# Changing a minibinder against an OmpA family protein

The target, an OmpA family protein from Bacteroidota (possibly a single domain): MLKLLQDNPEVKLEISSHTDSRGSDSYNLQLSQRRADAIVAWLASKGIPADRLVAKGYGETKPVNDCSDGRPCSEEQYQLNRRTEFKVLEKR

The 91-residue starting minibinder: RRRRLRVLRVTAREAFRELRRLVRAMRPGEVLTVTYVRDEDGRPVLRFEARGVLLTVGKADFGGPDPDDRYDPAYAALSFLELEAYEEARQ

Predicted structure:
């Protein structure tokens, strides 16, 4: 990922962090935003301009399965929602 | 049911090589997903998914802090980025 950004100055990324549906919605939103910000800060420390990077905390709002506040799930299903995503926004 | 993912269990060095290849091929809108999960033996692994390929790497191969029960995927992603930078410096 770092090498891609260094070799291809036109590439932009969204870095997003996601939680499972357990806990407060607002706490999870803030936690996921801080996590995404930390990754962007690390990339910036390696010389990647901040305008190429978007840090987005989604909290529990984008599950990869049917787990939600009112629906119990297995720990394995919760673990799949606890994730970091690197999304290519632009590339030439 | 047919599997959509090509599943590879790899070393950290192999993971870096395969992920670099996958990331270079990614198009706008495509996503690399990083999770911490436990394998069938209960051991922590890093799970990477992109372009229909699934890679798993033992946590011991990456180093860094031990995961707790509430895995922090930001630390998993940072551990991957730090390993990437280390491998690039050796080349």
């Amino acid at each position: 990922m770092l090498k891609l950004l260094q070799d291809n100055p036109e590439v932009k990324l969204e870095i997003s962090s996601h939680t499972d549906s357990r806990g407060s919605d607002s706490y999870n939103l803030q936690l996921s935003q801080r996590r995404a910000d930390a990754i962007v800060a690390w990339l910036a420390s390696k010389g990647i301009p901040a305008d190429r990077l978007v840090a987005k905390g989604y909290g529990e709002t984008k599950p990869v399965n049917d787990c939600s506040d009112g629906r119990p799930c297995s720990e394995e299903q919760y673990q799949l929602n606890r994730r970091t995503e690197f999304k290519v926004l632009e590339k030439r | 049911r047919r599997r959509r993912l090509r599943v590879l269990r790899v070393t950290a060095r192999e993971a870096f090589r395969e992920l670099r290849r996958l990331v270079r091929a990614m198009r706008p809108g495509e996503v690399l997903t990083v999770t911490y999960v436990r394998d069938e033996d209960g051991r922590p692994v890093l799970r990477f998914e992109a372009r229909g390929v699934l890679l798993t790497v033992g946590k011991a191969d990456f180093g860094g802090p031990d995961p707790d029960d509430r895995y922090d995927p930001a630390y998993a992603a940072l551990s991957f980025l730090e390993l990437e930078a280390y491998e690039e410096a050796r080349q």

The site had two parts. The binder's second strand paired with a target strand through backbone hydrogen bonds to Thr84, Phe86 and Val88. The binder's second helix lay against target Arg35, Ile39 and Trp42 and reached the target's N-terminus, with target Phe86 touching both strand and helix.

All structures and shifts in binding described here came from computation, not experiment. Each candidate was built from, and compared with, the incumbent, the best design so far.

## Candidate 1: L32N and T35Y

With L32N and T35Y, predicted affinity decreased sharply. Binder Asn32 kept leucine's contacts with target Phe86, and binder Tyr35 gained contact with target Leu80 and Arg83. A polar amide probably suited the aromatic ring poorly, though neither change was tested alone.

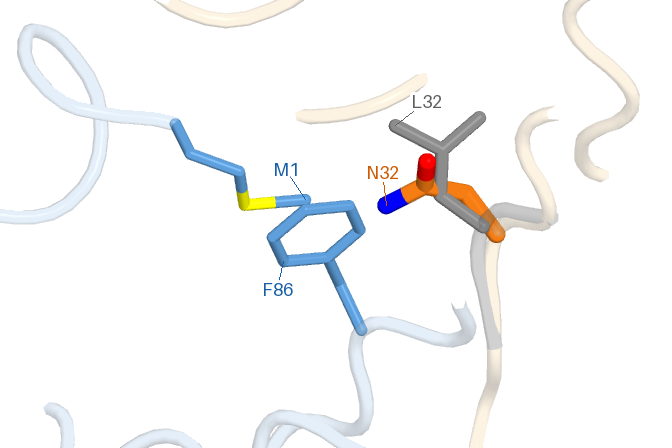
L32N beside target Met1 and Phe86, with the old side chain gray, the new one orange and target residues blue. Each close-up shows one of several predicted models, with close polar atoms joined by dashes; some don't hold up in repeat predictions, and the text doesn't count them.

## Candidate 2: P28I and V34Q

P28I and V34Q were predicted to be tolerated, but were not kept. In a shifted pose, binder loop residue 28 traded target Lys91 for Leu89. Binder Gln34 lost valine's contact with target Phe86 but preserved the strand pairing, which needs only backbone atoms.

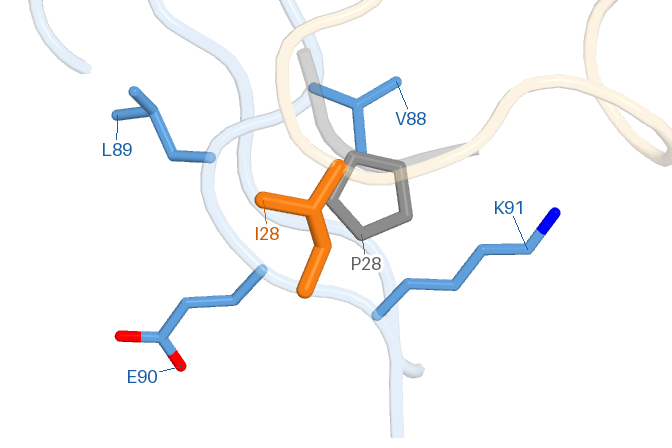
P28I with target Val88, Leu89, Glu90 and Lys91.

## Candidate 3: T35V and L78F

T35V and L78F left predicted affinity about level, so the incumbent stayed. Binder Val35 rested against target Arg83, which threonine had only brushed. Binder Phe78 added target Ala38 to leucine's partners, Ile39 and Trp42, suggesting room for a larger hydrophobic group without clear benefit.

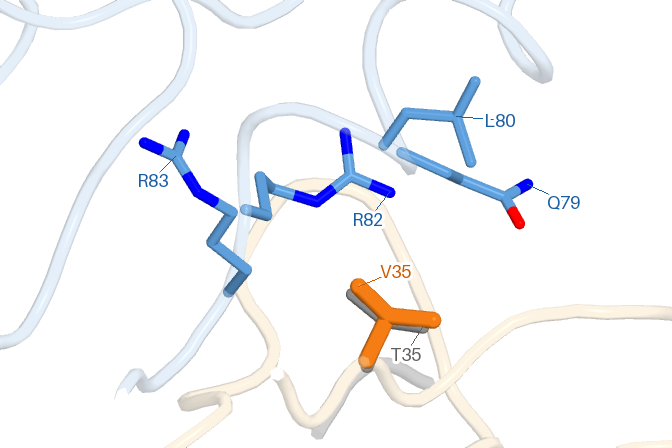
T35V with target Gln79, Leu80, Arg82 and Arg83.

## Candidate 4: G58D and E84R

Predicted affinity increased with G58D and E84R, making this the incumbent. Neither new residue touched the target steadily, and binder Glu84's hydrogen bonds to the target's N-terminus disappeared. The pose shifted, however: binder Glu82 now made those bonds, while binder Phe16 and Arg20 reached target Lys3 and Leu4. This rearrangement may explain the gain.

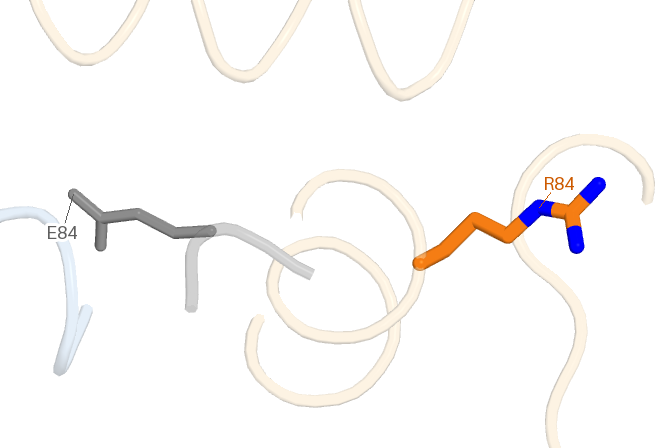
E84R, with the old binder laid onto the new pose and no target residue near enough to draw.

## Candidate 5: P73A and R84E

The modelled interaction was essentially unchanged by P73A and R84E, and neither was adopted. In the binder's second helix, Ala73 met target Arg83, and Glu84 hydrogen-bonded to target Met1's backbone. Lost contacts from binder Phe16 and Arg20 may have offset these additions.

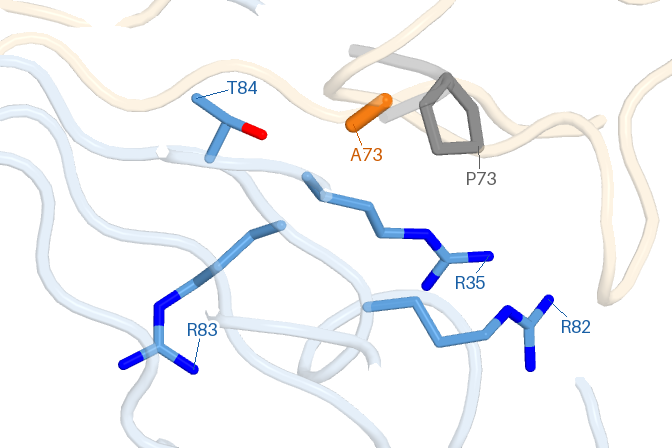
P73A with target Arg35, Arg82, Arg83 and Thr84.

## Candidate 6: E82R and E88L

E82R and E88L lowered predicted affinity. Binder Glu82 had hydrogen-bonded to the backbone of target Met1, Leu2 and Lys3, whereas arginine only grazed target Trp42. Binder position 88 made no steady contact either way. A helix's first turn exposes NH groups that favor carboxylates, so the charge reversal was the likelier cause.

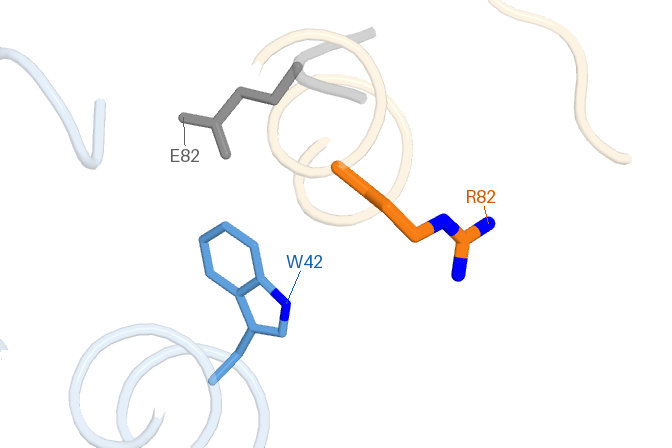
E82R near target Trp42, with the old binder laid onto the new pose.

## Candidate 7: A77L and E88L

The candidate carrying A77L and E88L was expected to be a weaker binder. Binder Leu77 reached target Phe86, as alanine had not, while binder Leu88 found no steady partner. The pose moved and first-helix contacts with target Lys3 and Leu4 vanished, perhaps outweighing the new packing.

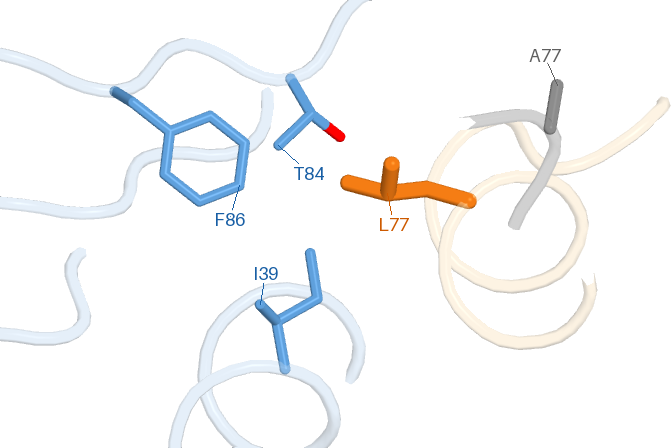
A77L with target Ile39, Thr84 and Phe86.

## Candidate 8: E30F and P73G

E30F and P73G were predicted to be severely damaging. Binder Phe30 kept its backbone bond to target Val88 and added packing there, but binder Gly73 lost proline's faint contact with target Arg35, and the pose shifted. Flexible glycine may have loosened the start of the binder's second helix.

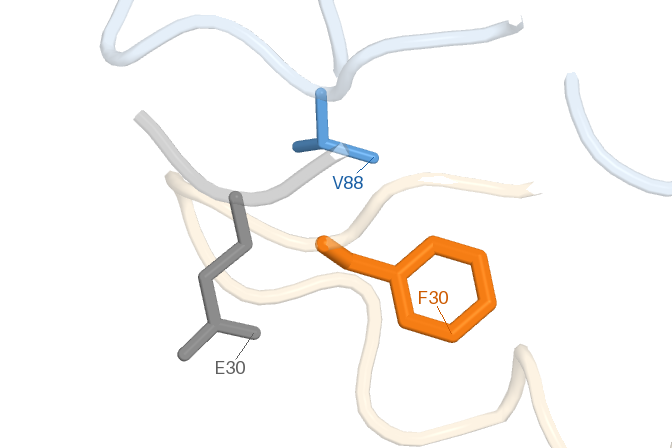
E30F beside target Val88.

## Candidate 9: L32R and L78V

Predicted affinity was far lower with L32R and L78V. Both binder leucines had touched target Phe86, but the new complex could not be placed reliably, leaving its contacts unknown. Burying a charge while shortening a hydrophobic neighbor would plausibly disrupt that patch.

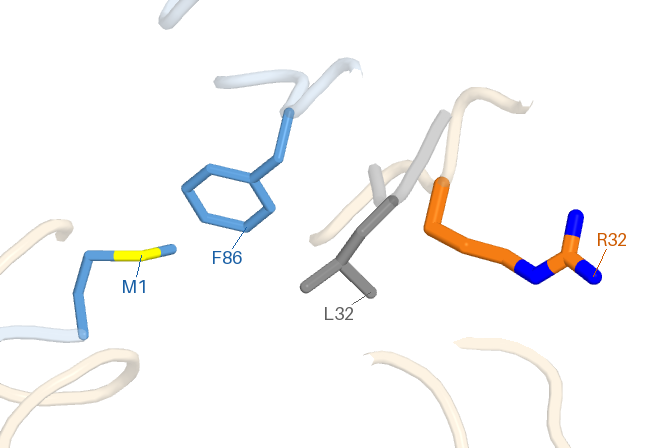
L32R with target Met1 and Phe86.

## Candidate 10: R38S and E82I

The modelled interaction got much weaker with R38S and E82I. Binder Ser38 lost arginine's hydrogen bond with target Gln79. In a shifted pose, binder Ile82 met target Phe86 instead of the N-terminus. As in candidate 6, losing the carboxylate's hydrogen bonds probably mattered.

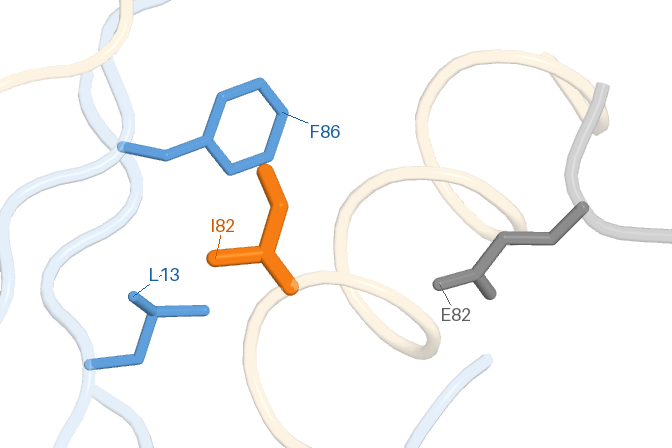
E82I near target Leu13 and Phe86, with the old binder laid onto the new pose.

## Candidate 11: K59S and R84E

K59S and R84E were predicted to be advantageous, and both were carried forward. Binder Glu84 regained a bond to target Met1's backbone, and binder Asp72 recovered its salt bridge with target Arg35. Candidate 5 had made both without improving, and binder loop position 59 had no steady contact before or after, so the contacts did not fully explain the gain.

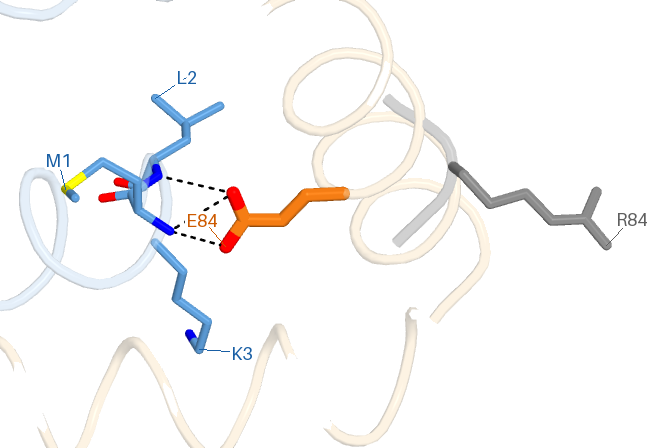
R84E near target Met1, Leu2 and Lys3, with the old binder laid onto the new pose.

## Candidate 12: R27K and D68Q

R27K and D68Q brought a large decrease in predicted affinity. In the binder's loops, position 27 only skimmed the target and position 68 lacked a steady partner, both before and after. The contacts offered no clear explanation.

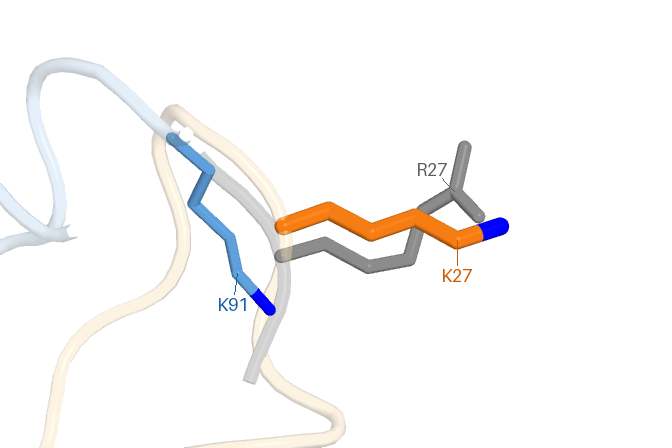
R27K beside target Lys91.

## Candidate 13: G29T and A74L

With G29T and A74L, the design was expected to be a much weaker binder. Binder Leu74 extended alanine's contact with target Arg35 to Ala38 and Ile39, yet binder Glu30, next to the new threonine, lost its backbone bond to target Val88. Added bulk at either position may have strained the fit.

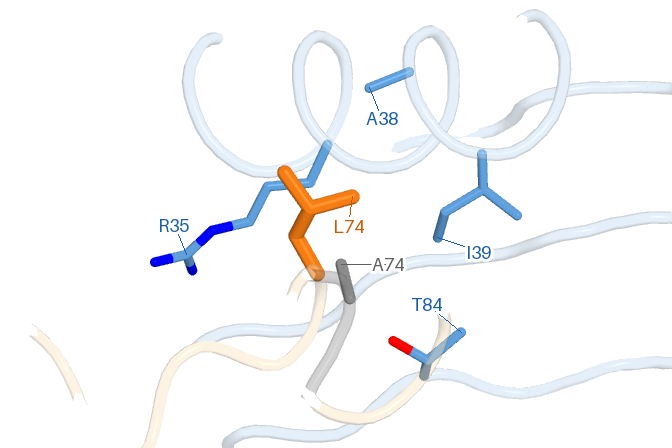
A74L with target Arg35, Ala38, Ile39 and Thr84.

## Candidate 14: R20A and Y75W

Predicted affinity decreased with R20A and Y75W. Binder Arg20 had lain against target Lys3 and Leu4, contacts that the short alanine largely lost. Binder Trp75 reached target Ile39, but binder Leu78 left Ile39 and Trp42, suggesting that the larger ring displaced useful packing.

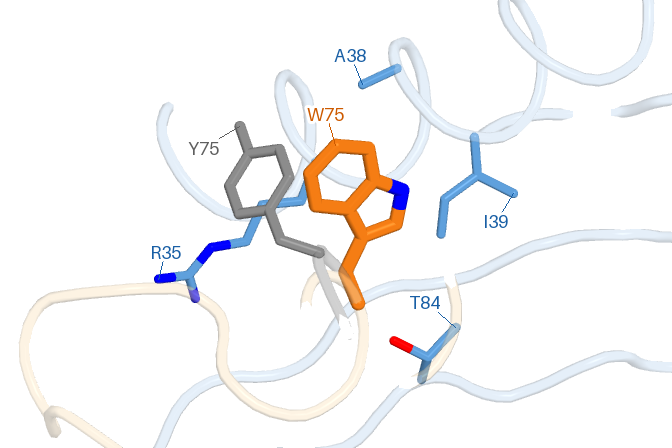
Y75W with target Arg35, Ala38, Ile39 and Thr84.

## Candidate 15: V23F and V34Q

V23F and V34Q weakened the modelled interaction. Binder Phe23, in the first helix, reached beyond target Leu4 to Asn8, Val11 and Leu13. Binder Gln34 lost valine's packing, the pose shifted, and the salt bridge to target Arg35 broke. V34Q had been tolerated earlier, which tentatively implicated the phenylalanine.

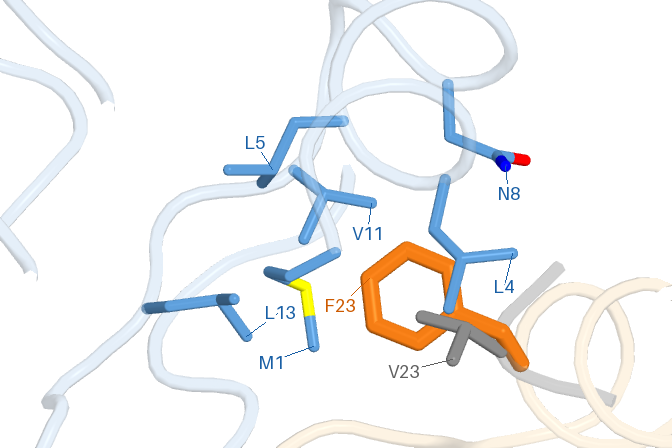
V23F with target Met1, Leu4, Leu5, Asn8, Val11 and Leu13.

## Candidate 16: M26Q and V34I

M26Q and V34I gave much lower predicted affinity. Binder loop residue 26 lost contact with target Val88, and binder residue 34 stopped packing against target Thr84, although their backbone bonds survived. Polar glutamine may have been a poor substitute for methionine against the target's valine.

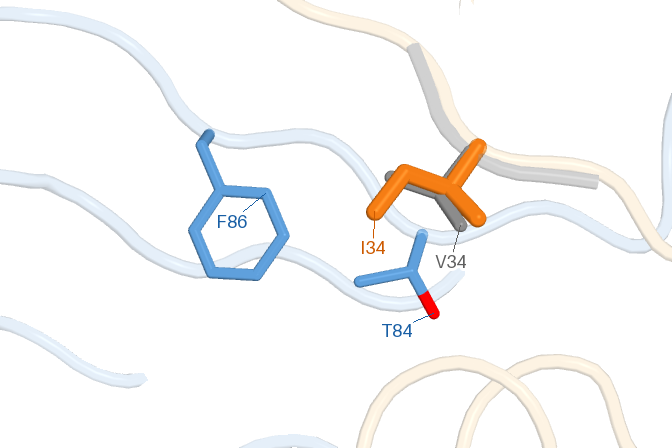
V34I with target Thr84 and Phe86.

## Candidate 17: V37M and L81W

V37M and L81W were predicted to be damaging. Binder Met37 added target Leu80 to valine's contact with Gln79. Binder Leu81 had nestled against target Met1 and Trp42, whereas tryptophan scarcely reached Met1, perhaps being too large for that space.

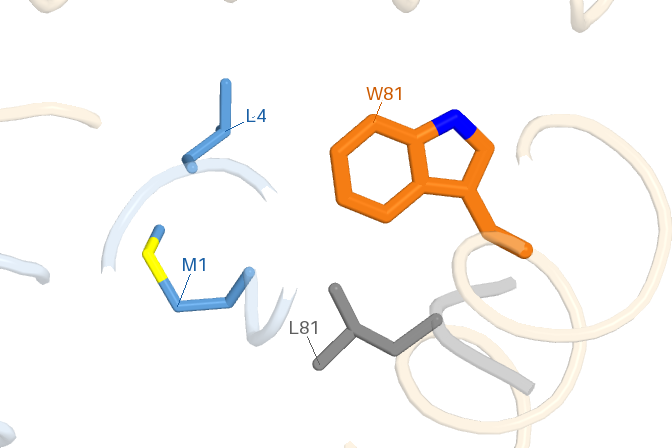
L81W near target Met1 and Leu4, with the old binder laid onto the new pose.

## Candidate 18: A77L and E88L

With A77L and E88L, the modelled interaction got stronger, and this became the incumbent. Binder Leu77 gained target Phe86, binder Leu88 added target Leu2 to glutamate's contact with Lys3, and binder Glu84 bonded to that lysine's backbone. The same pair had lowered predicted affinity in candidate 7, before K59S and R84E. Restored Glu84 may have held the helix where both leucines could engage.

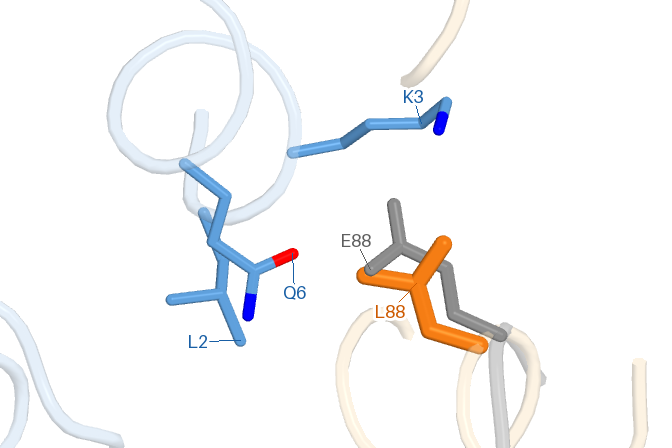
E88L with target Leu2, Lys3 and Gln6.

## Candidate 19: V23L and L77Y

Predicted affinity was lower with V23L and L77Y. Binder Leu23 touched target Met1 as well as Leu4, and binder Tyr77 still met target Phe86, but binder Val34 lost its packing against target Thr84. Either larger side chain may have crowded the interface.

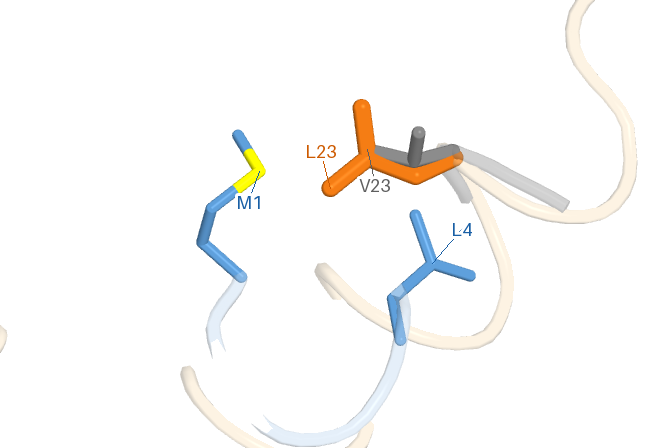
V23L with target Met1 and Leu4.

## The final design

Candidate 18 was the best overall, carrying G58D, K59S, A77L and E88L, with far higher predicted affinity than the starting design.

Its sequence: RRRRLRVLRVTAREAFRELRRLVRAMRPGEVLTVTYVRDEDGRPVLRFEARGVLLTVDSADFGGPDPDDRYDPAYALLSFLELEAYELARQ

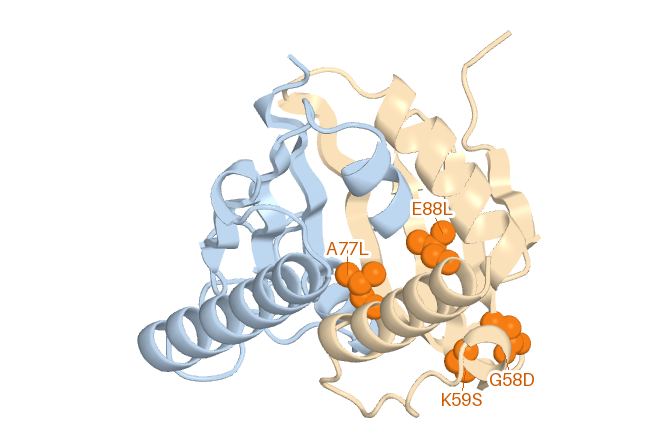
The final complex, with the target pale blue, the binder pale orange and side chains that differ from the start as orange spheres.

## What this target wants from a binder

The predictions favored a binder strand, from Gly29 to Val34, paired with target Thr84, Phe86 and Val88. Moderately sized hydrophobic side chains surrounded it: binder Leu32, Val34 and Leu77 at target Phe86, binder Met26 at target Val88, binder Leu78 and Leu81 at target Trp42, and binder Leu88 at target Leu2. They also favored a binder glutamate, at 82 or 84 depending on pose, facing the target's N-terminal backbone. In the final model, binder Asp72 and Arg20 formed salt bridges with target Arg35 and Asp7.

Because changes came in pairs, individual lessons remain inferences. The predictions argued against polar residues at binder positions 26 and 32, glycine at 73, added bulk at 23, 29, 74 or 81, and removing the glutamate at the target's N-terminus with no replacement. Extra contacts were often of no predicted benefit when they displaced existing ones.